The site on this flavodoxin-like domain-containing protein from Lactobacillaceae posed a mixed chemical problem. Glycine-rich backbone and hydrophobic side chains lay among arginines and an aspartate, so a binder had to cover nonpolar surface without leaving polar groups buried and unpaired. All structures, and all gains, losses and ties, were computed rather than measured.

Target sequence: MAVVIYFSRAGQNKQHGAAQFINVGNTALVADKLATQLGCPAVALQAIPAYAAEDYAATLQRTKAELAQAAAVQLAPLTVDLTAQTQLLLGFPIWWRTLPQVVVTFLQQVDLAGKQLYPFCTHEGSGFGRSLDALQKLAPQAQLLPGLAVRGSNAYKADQALTNWLQSLQLK

Starting minibinder sequence: DDDDDDLEFISVQLDKKNPDILIYYYIYKGKLVKVIDDESDEEGDKITLYIYFDGKKYEVKYTADADVDIDDVFRDLKLNQ

Backbone model:
């Protein structure tokens, strides 16, 4: 049983080196394509409070502080019961070369024993950075499998990369 | 136009012995690229890439706050010379 779990931020974002307003976050777009290819649910993680969609600079400032302070970013209650789910495809943007703190909160709250984690990320040049090291440390009870890194500005055309990645993992 | 299809991602995983090291695999113009991304700098601000392509190896160093695009790195290395 597979499920796509992801965190994403729509609104003002850096695209092609410049700030642009996007109606669907890059990670959400990849997550939707992924869930469609797998025929499985996709569930968005929701930070409390939400990040301001219209203010990229405020988001940068807040996320930098959250990382520096190892802030416990509050996560809205999950709308999915993960007990029966053995395969988690976990998606997130790369912020400051690592995981958003809301994803850290998710990893700390969920029982991941016996689960397979398939990470995917969106980034603007860092690849995964240090996020896979962080994942391994936060979820040592799960099996971390090879991941997919998608440049956020290329999320709209990620279909073939997703297909190739899923086939390489024998998930399609 | 052709530039958009030059670099195709395959996968990334942690090195088995050192979790500060990532191993990326790509295809560039039909040939395998292996990139070892060394994130081991304890201060977290120096990044080293070791790139293996077509029997050659390249080393690229940058700071974590640099606006470095990996596509530009591959382009600057002139990986088909």
């Amino acid at each position: 049983m597979a499920v796509v779990i992801y965190f994403s931020r729509a609104g003002q974002n850096k695209q092609h080196g410049a700030a642009q307003f996007i109606n669907v976050g890059n990670t959400a777009l990849v997550a939707d394509k992924l869930a469609t290819q797998l025929g499985c649910p996709a569930v968005a993680l929701q930070a409390i409070p939400a990040y301001a969609a219209e203010d990229y600079a405020a988001t940068l400032q807040r996320t930098k502080a959250e990382l520096a302070q190892a802030a416990a970013v509050q996560l809205a209650p999950l709308t999915v019961d993960l007990t029966a789910q053995t395969q988690l495809l976990l998606g997130f943007p790369i912020w400051w070369r690592t995981l958003p703190q809301v994803v850290v909160t998710f990893l700390q709250q969920v029982d991941l024993a016996g689960k397979q984690l398939y990470p995917f990320c969106t980034h603007e040049g860092s690849g995964f950075g240090r996020s896979l090291d962080a994942l391994q440390k936060l979820a040592p009870q799960a099996q971390l499998l090879p991941g997919l890194a998608v440049r956020g500005s290329n999320a709209y055309k990620a279909d073939q990369a997703l297909t190739n990645w899923l086939q390489s993992l024998q998930l399609k | 136009d052709d530039d958009d299809d030059d670099l195709e991602f395959i996968s990334v995983q942690l090195d088995k012995k050192n979790p500060d090291i990532l191993i990326y695999y790509y295809i560039y113009k039909g040939k395998l690229v292996k990139v070892i991304d060394d994130e081991s700098d304890e201060e977290g601000d120096k990044i080293t890439l070791y790139i293996y392509f077509d029997g050659k190896k390249y080393e690229v160093k940058y700071t974590a706050d640099a606006d470095v695009d990996i596509d530009d790195v591959f382009r600057d290395l002139k990986l088909n010379q």

Each trial applied substitutions to the incumbent, the best design at that point. The binder had 81 residues, so all higher residue numbers belong to the target.

Trial 1 made the loop substitutions P19I, E39K and S40D. P19 had rested on target D133, E39 had paired with R97 and contacted G129 and R130, and S40 had grazed R130. With these in place, the binder was predicted to underperform the incumbent. No reliable pose emerged, possibly because K39 brought positive charge toward two arginines.

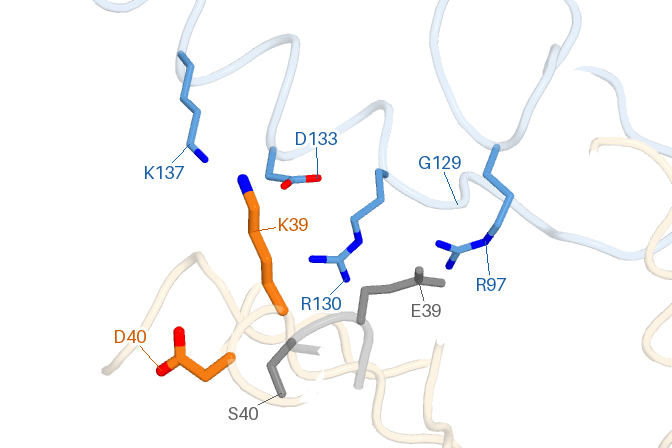
E39K and S40D are shown near target R97, G129 and R130, with old side chains gray, new ones orange and target residues blue. Each close-up shows one of several predicted models, with close polar atoms joined by dashes; some don't hold up in repeat predictions, and the text doesn't count them.

Trial 2 combined E8Q and V12A in the first strand with E39D. E8 had hydrogen-bonded to target N164, V12 had contacted F128 and paired backbones with G147, and E39 had engaged R97. The variant was the stronger predicted binder and became the incumbent. Q8 only brushed N164, A12 kept the F128 contact and backbone bond, and D39 formed salt bridges with both R97 and R130. The added bridge may have helped, although its effect was not isolated.

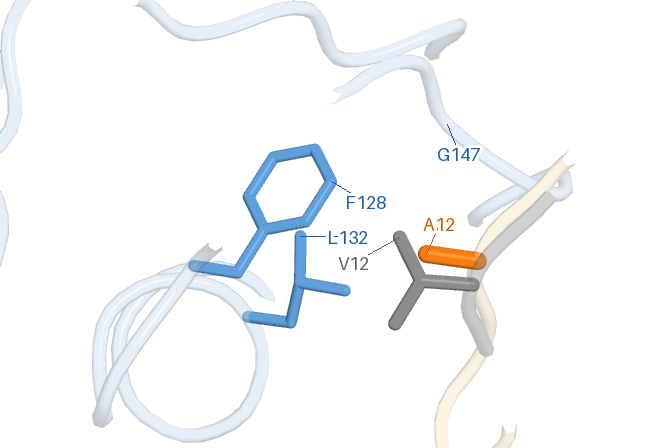
V12A is shown beside target F128, L132 and G147.

Trial 3 paired S11A with L79E. Strand residue S11 had skimmed target P146, G147 and W165, while L79, in the second helix, had no lasting contact. The pair sharply reduced predicted binding. The variant could not be placed reliably, which those sparse contacts did not explain.

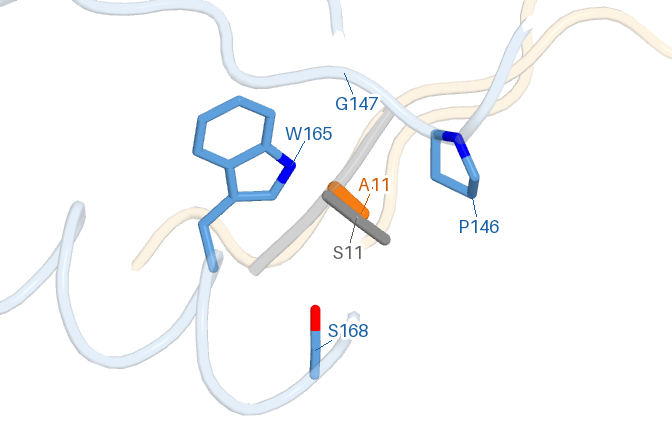
S11A is shown with target P146, G147, W165 and S168.

Trial 4 introduced D3N, L22V and A64V. Helical D3 had no stable partner, second-strand L22 had lain against target L132, and loop residue A64 had grazed R97. So modified, the binder outperformed the incumbent in the prediction and replaced it. N3 remained unengaged, V22 retained L132, and V64 packed against R97, suggesting that the larger side chain covered the arginine better.

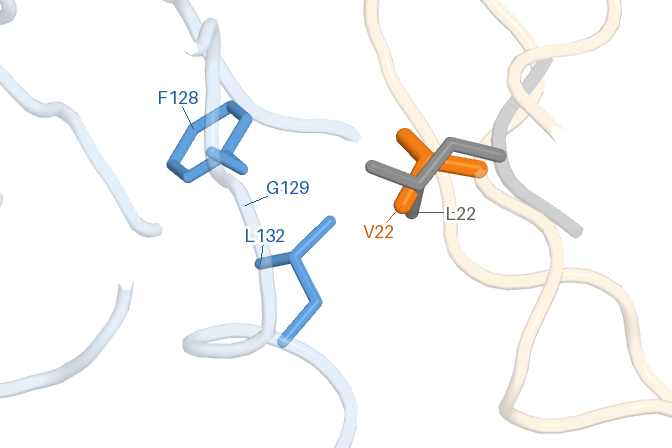
L22V is shown near target F128, G129 and L132.

Trial 5 made D45N in a loop and L77T and L79E in the second helix, all at positions without persistent target contact. The variant was computed to bind more strongly and was carried forward. The new residues also stayed unengaged, but binder Y24 gained packing with target G127, D69 with G125, and I70 formed a backbone hydrogen bond to G125. The benefit was probably indirect, through closer seating on this loop.

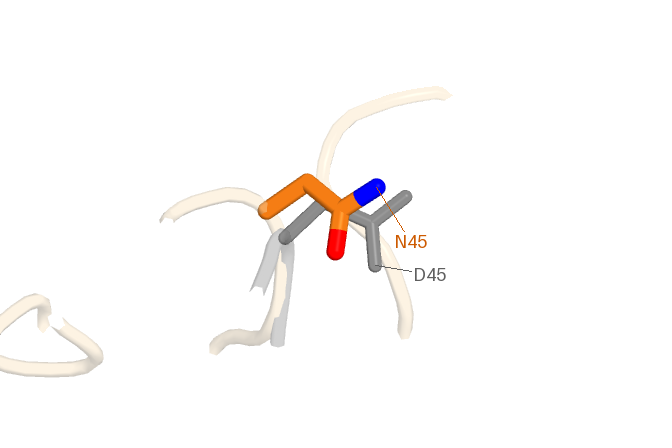
D45N is shown with no target residue near enough to draw.

Trial 6 tested A12Y, L14V and D20Y. A12 had contacted target F128 and G147, first-strand L14 had nestled against L132, D133 and Q136, and loop residue D20 had paired with R130. Together they greatly reduced modelled binding, leaving no dependable pose. Crowding at position 12, shorter reach at 14 and lost charge at 20 were all plausible causes.

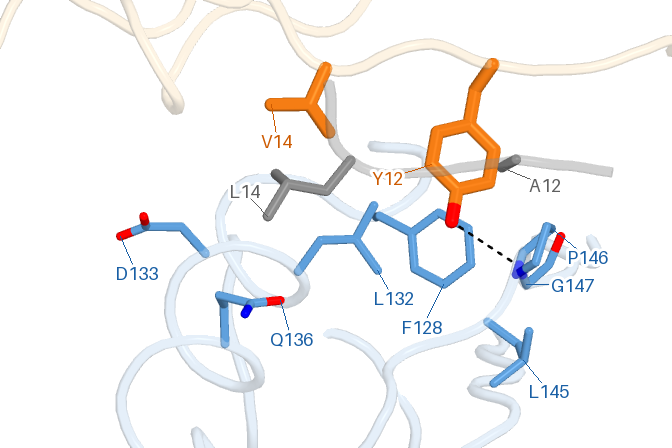
A12Y and L14V are shown with target F128, L132, D133, Q136 and G147.

Trial 7 combined D2T, D20A and I47E. D2 had been unengaged, D20 had bridged to target R130, and fourth-strand I47 had leaned on R97. With these substitutions, the binder was predicted to fall far below the incumbent. T2 grazed K157 and E47 gained a salt bridge to R97, but A20 scarcely reached R130, and the packing against G125 and G127 disappeared. The new contacts apparently could not offset those lost.

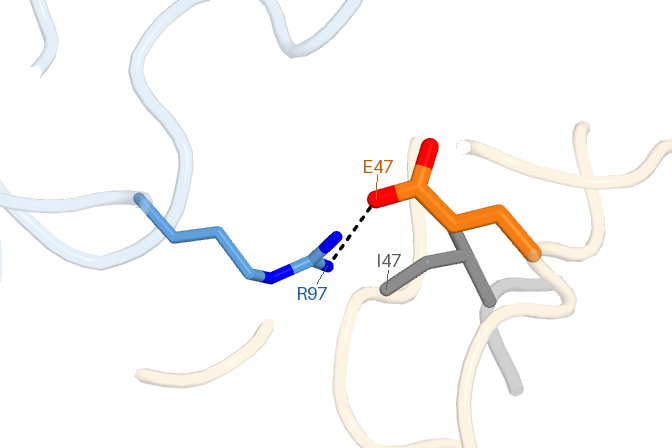
I47E is shown beside target R97.

Trial 8 joined S11A to third-strand D37A. S11 had lightly touched target P146, G147, W165 and S168, and D37 had brushed S126. The variant was the stronger predicted binder and became the incumbent. A11 kept the light contacts, A37 had no steady ones, and binder L14 additionally reached L144, perhaps improving hydrophobic burial. This design contained both substitutions from trial 3, so their effect evidently depended on the surrounding sequence.

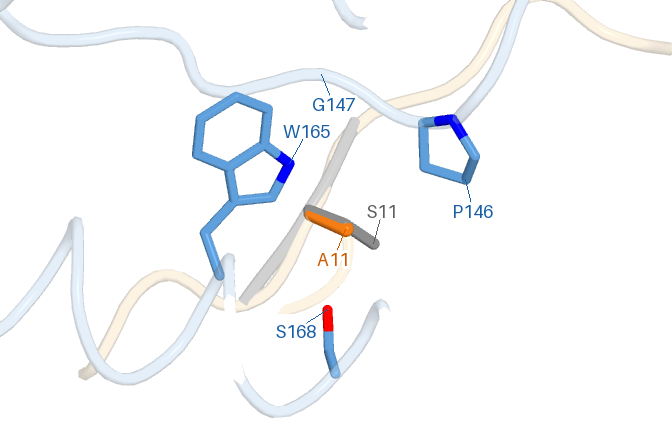
S11A is shown near target P146, G147, W165 and S168.

Trial 9 introduced Q8R, Q13D and D69E. Q8 had grazed target N164, strand residue Q13 had rested on P146, and loop residue D69 had contacted G125 and formed a salt bridge with R151. Their net effect was a steep drop in predicted binding. R8 and D13 kept the old contacts, and E69 held R151 and hydrogen-bonded to N154, but packing against G125, G127 and L144 was lost. The longer acid may have shifted the binder, trading close fit for new polar contacts.

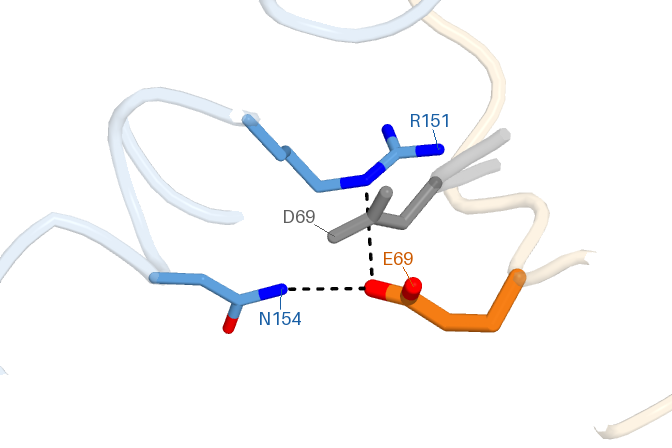
D69E is shown with target R151 and N154, the old binder superimposed on the new pose.

Trial 10 made D1Q, Q8R and D39E. Terminal D1 had brushed target K157, Q8 had brushed N164, and D39 had engaged R97 and R130. With these in place, the binder roughly matched the incumbent in the prediction, and the incumbent stayed. Q1 was unengaged, R8 still grazed N164, and E39 preserved both arginine contacts while adding G129. Either acid therefore seemed acceptable at position 39, and Q8R alone seemed unlikely to explain trial 9.

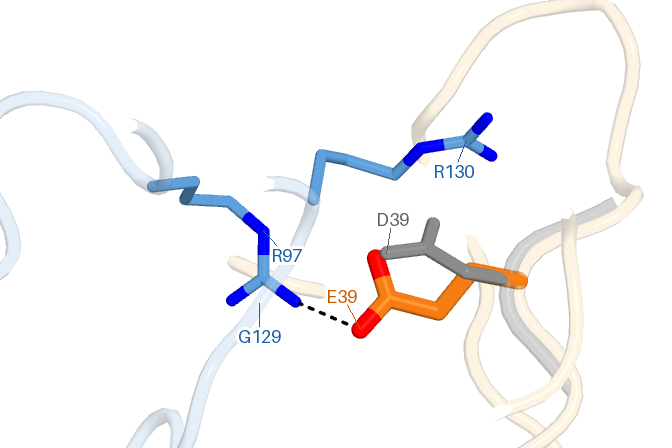
D39E is shown with target R97, G129 and R130.

Trial 11 tested D20A, Y24L and I70L. D20 had paired with target R130, second-strand Y24 had covered G127 and hydrogen-bonded to the F128 backbone, and helical I70 had bonded to G125. The variant was the weaker predicted binder. It adopted another pose in which none of the new residues held contact, perhaps because alanine lacked the charge and leucine the tyrosine's ring and hydroxyl.

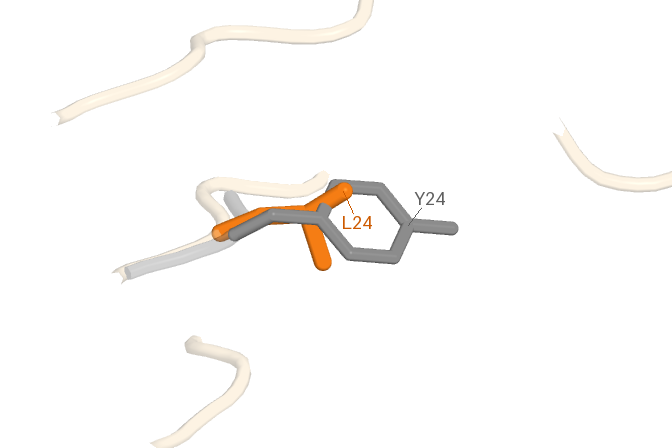
Y24L is shown with the old binder superimposed on the new pose and no target residue within drawing range.

Trial 12 altered the first strand with A11N, A12V and L14E. A11 had skimmed the surface around target P146, A12 had met F128 and G147, and L14 had lain among L132, D133, Q136 and L144. The changes severely reduced computed binding, and no trustworthy pose remained. Valine had been accommodated at position 12 in the starting design, so a likelier cause was E14, which put negative charge beside leucines and an aspartate.

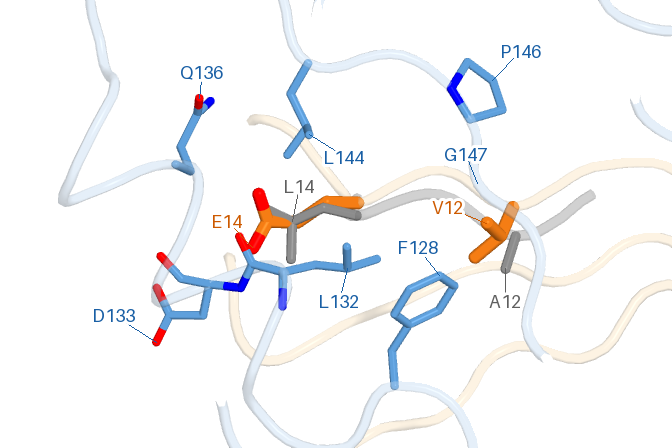
L14E and A12V are shown near target F128, L132, D133 and L144, the variant superimposed on the earlier pose.

Trial 13 combined Q8N, D20S and Y24F. Q8 had grazed target N164, D20 had bridged to R130, and Y24 had engaged G127 and F128. Carrying these, the binder was expected to underperform the incumbent by a wide margin. The pose changed, with N8 brushing E124 and S20 and F24 disengaged. Phenylalanine kept the ring, which pointed to the missing hydroxyl, the lost D20 charge, or both.

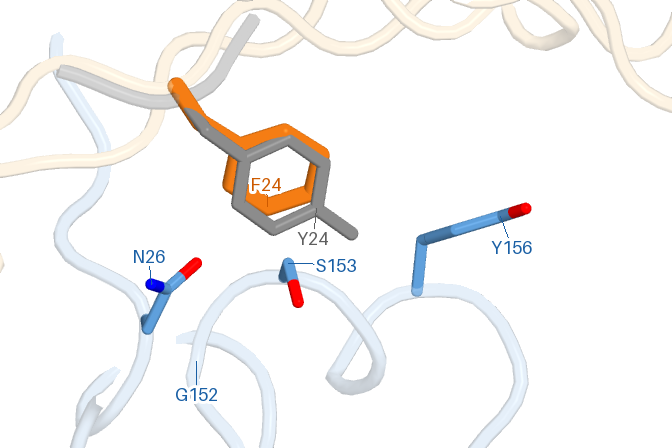
Y24F is shown with target N26, G152, S153 and Y156, the old binder superimposed on the new pose.

Trial 14 paired L14V with D69E. L14 had occupied the patch around target L132 and L144, and D69 had contacted G125 and R151. The variant was by far the weaker predicted binder and had no reliable pose. Each substitution had appeared in an earlier unfavorable trial, so either the shorter hydrophobe or the longer acid could have been responsible.

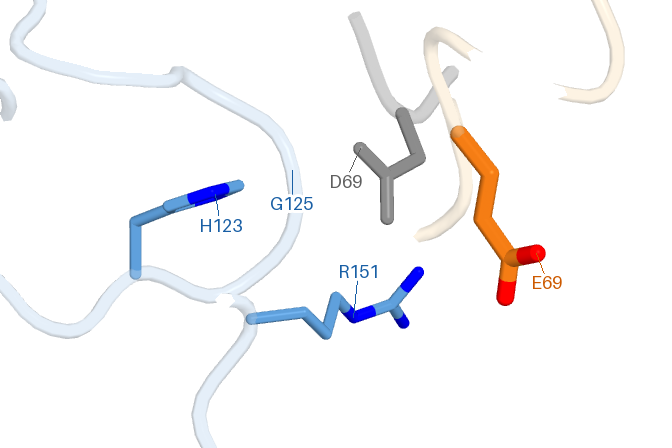
D69E is shown near target H123, G125 and R151, the variant superimposed on the earlier pose.

Trial 15 introduced A12S, L14H and V22T. A12 had rested on target F128, and L14 and V22 had shared L132. These substitutions cut predicted binding drastically. No pose could be assigned with confidence, plausibly because more polar side chains were costly to bury against this nonpolar patch.

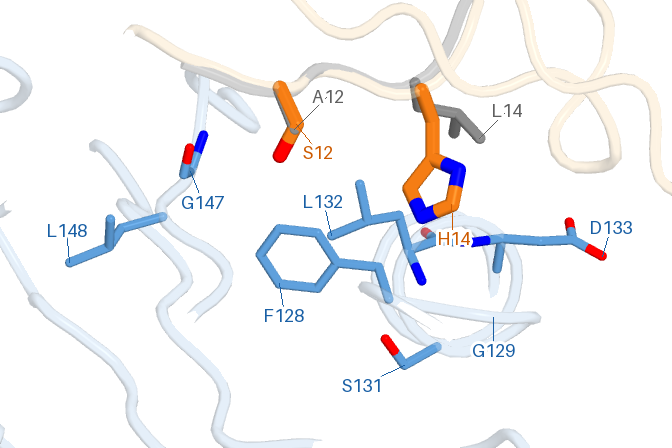
L14H and A12S are shown with target F128, L132, D133 and G147, the variant superimposed on the earlier pose.

Trial 16 made D1L, I10G and D71I. D1 had lightly touched target K157, strand residue I10 had grazed N164, W165 and S168, and helical D71 had brushed H123 and A149. With these in place, the binder fell far short of the incumbent in the prediction. L1 still grazed K157, G10 skimmed G147 through A149, and I71 was unengaged, while binder F9 lost L148 and L14 lost L144. Glycine may have loosened the strand that carried both.

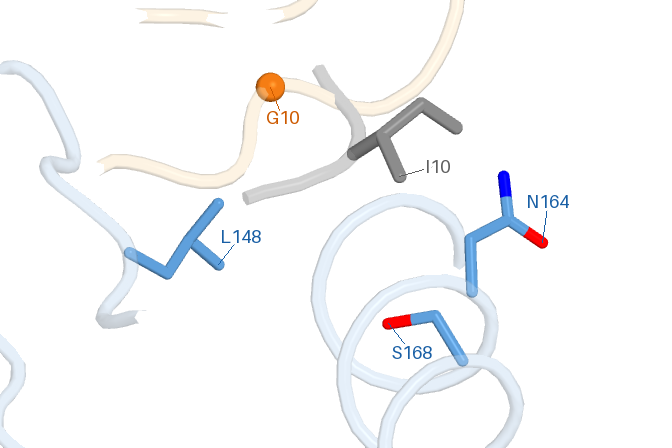
I10G is shown with target L148, N164 and S168.

The best design overall came from trial 8 and carried D3N, E8Q, S11A, V12A, L22V, D37A, E39D, D45N, A64V, L77T and L79E. It was predicted to bind far better than the starting design, through a confidently modelled interface.

Final sequence: DDNDDDLQFIAAQLDKKNPDIVIYYYIYKGKLVKVIADDSDEEGNKITLYIYFDGKKYEVKYTVDADVDIDDVFRDTKENQ

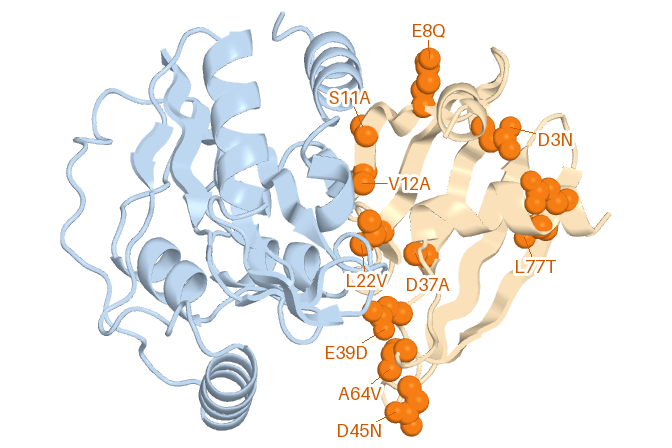
The final complex is shown with the target pale blue, the binder pale orange and side chains that differ from the start as orange spheres.

The predictions favored backbone hydrogen bonds from binder positions 12 and 70 to target G147 and G125, supported by nonpolar packing. F9 lay over G147 through A149, a small residue at 12 met F128, leucine at 14 and valine at 22 covered L132, and V64 rested on R97. Tyrosine at 24 supplied both packing and a bond to the F128 backbone. Acids met the surrounding positive charges, with D4 at K157, D20 at R130, aspartate or glutamate at 39 facing R97, and D69 at R151.

Because substitutions were always made in groups, individual preferences remained inferences. On that basis, the predictions argued against a shorter or polar residue at 14, an aromatic at 12, glycine at 10, replacement of D20 or Y24, positive charge at 39, and a longer acid at 69. They also disfavored designs that gained salt bridges while giving up packing against the target's glycine-rich loop.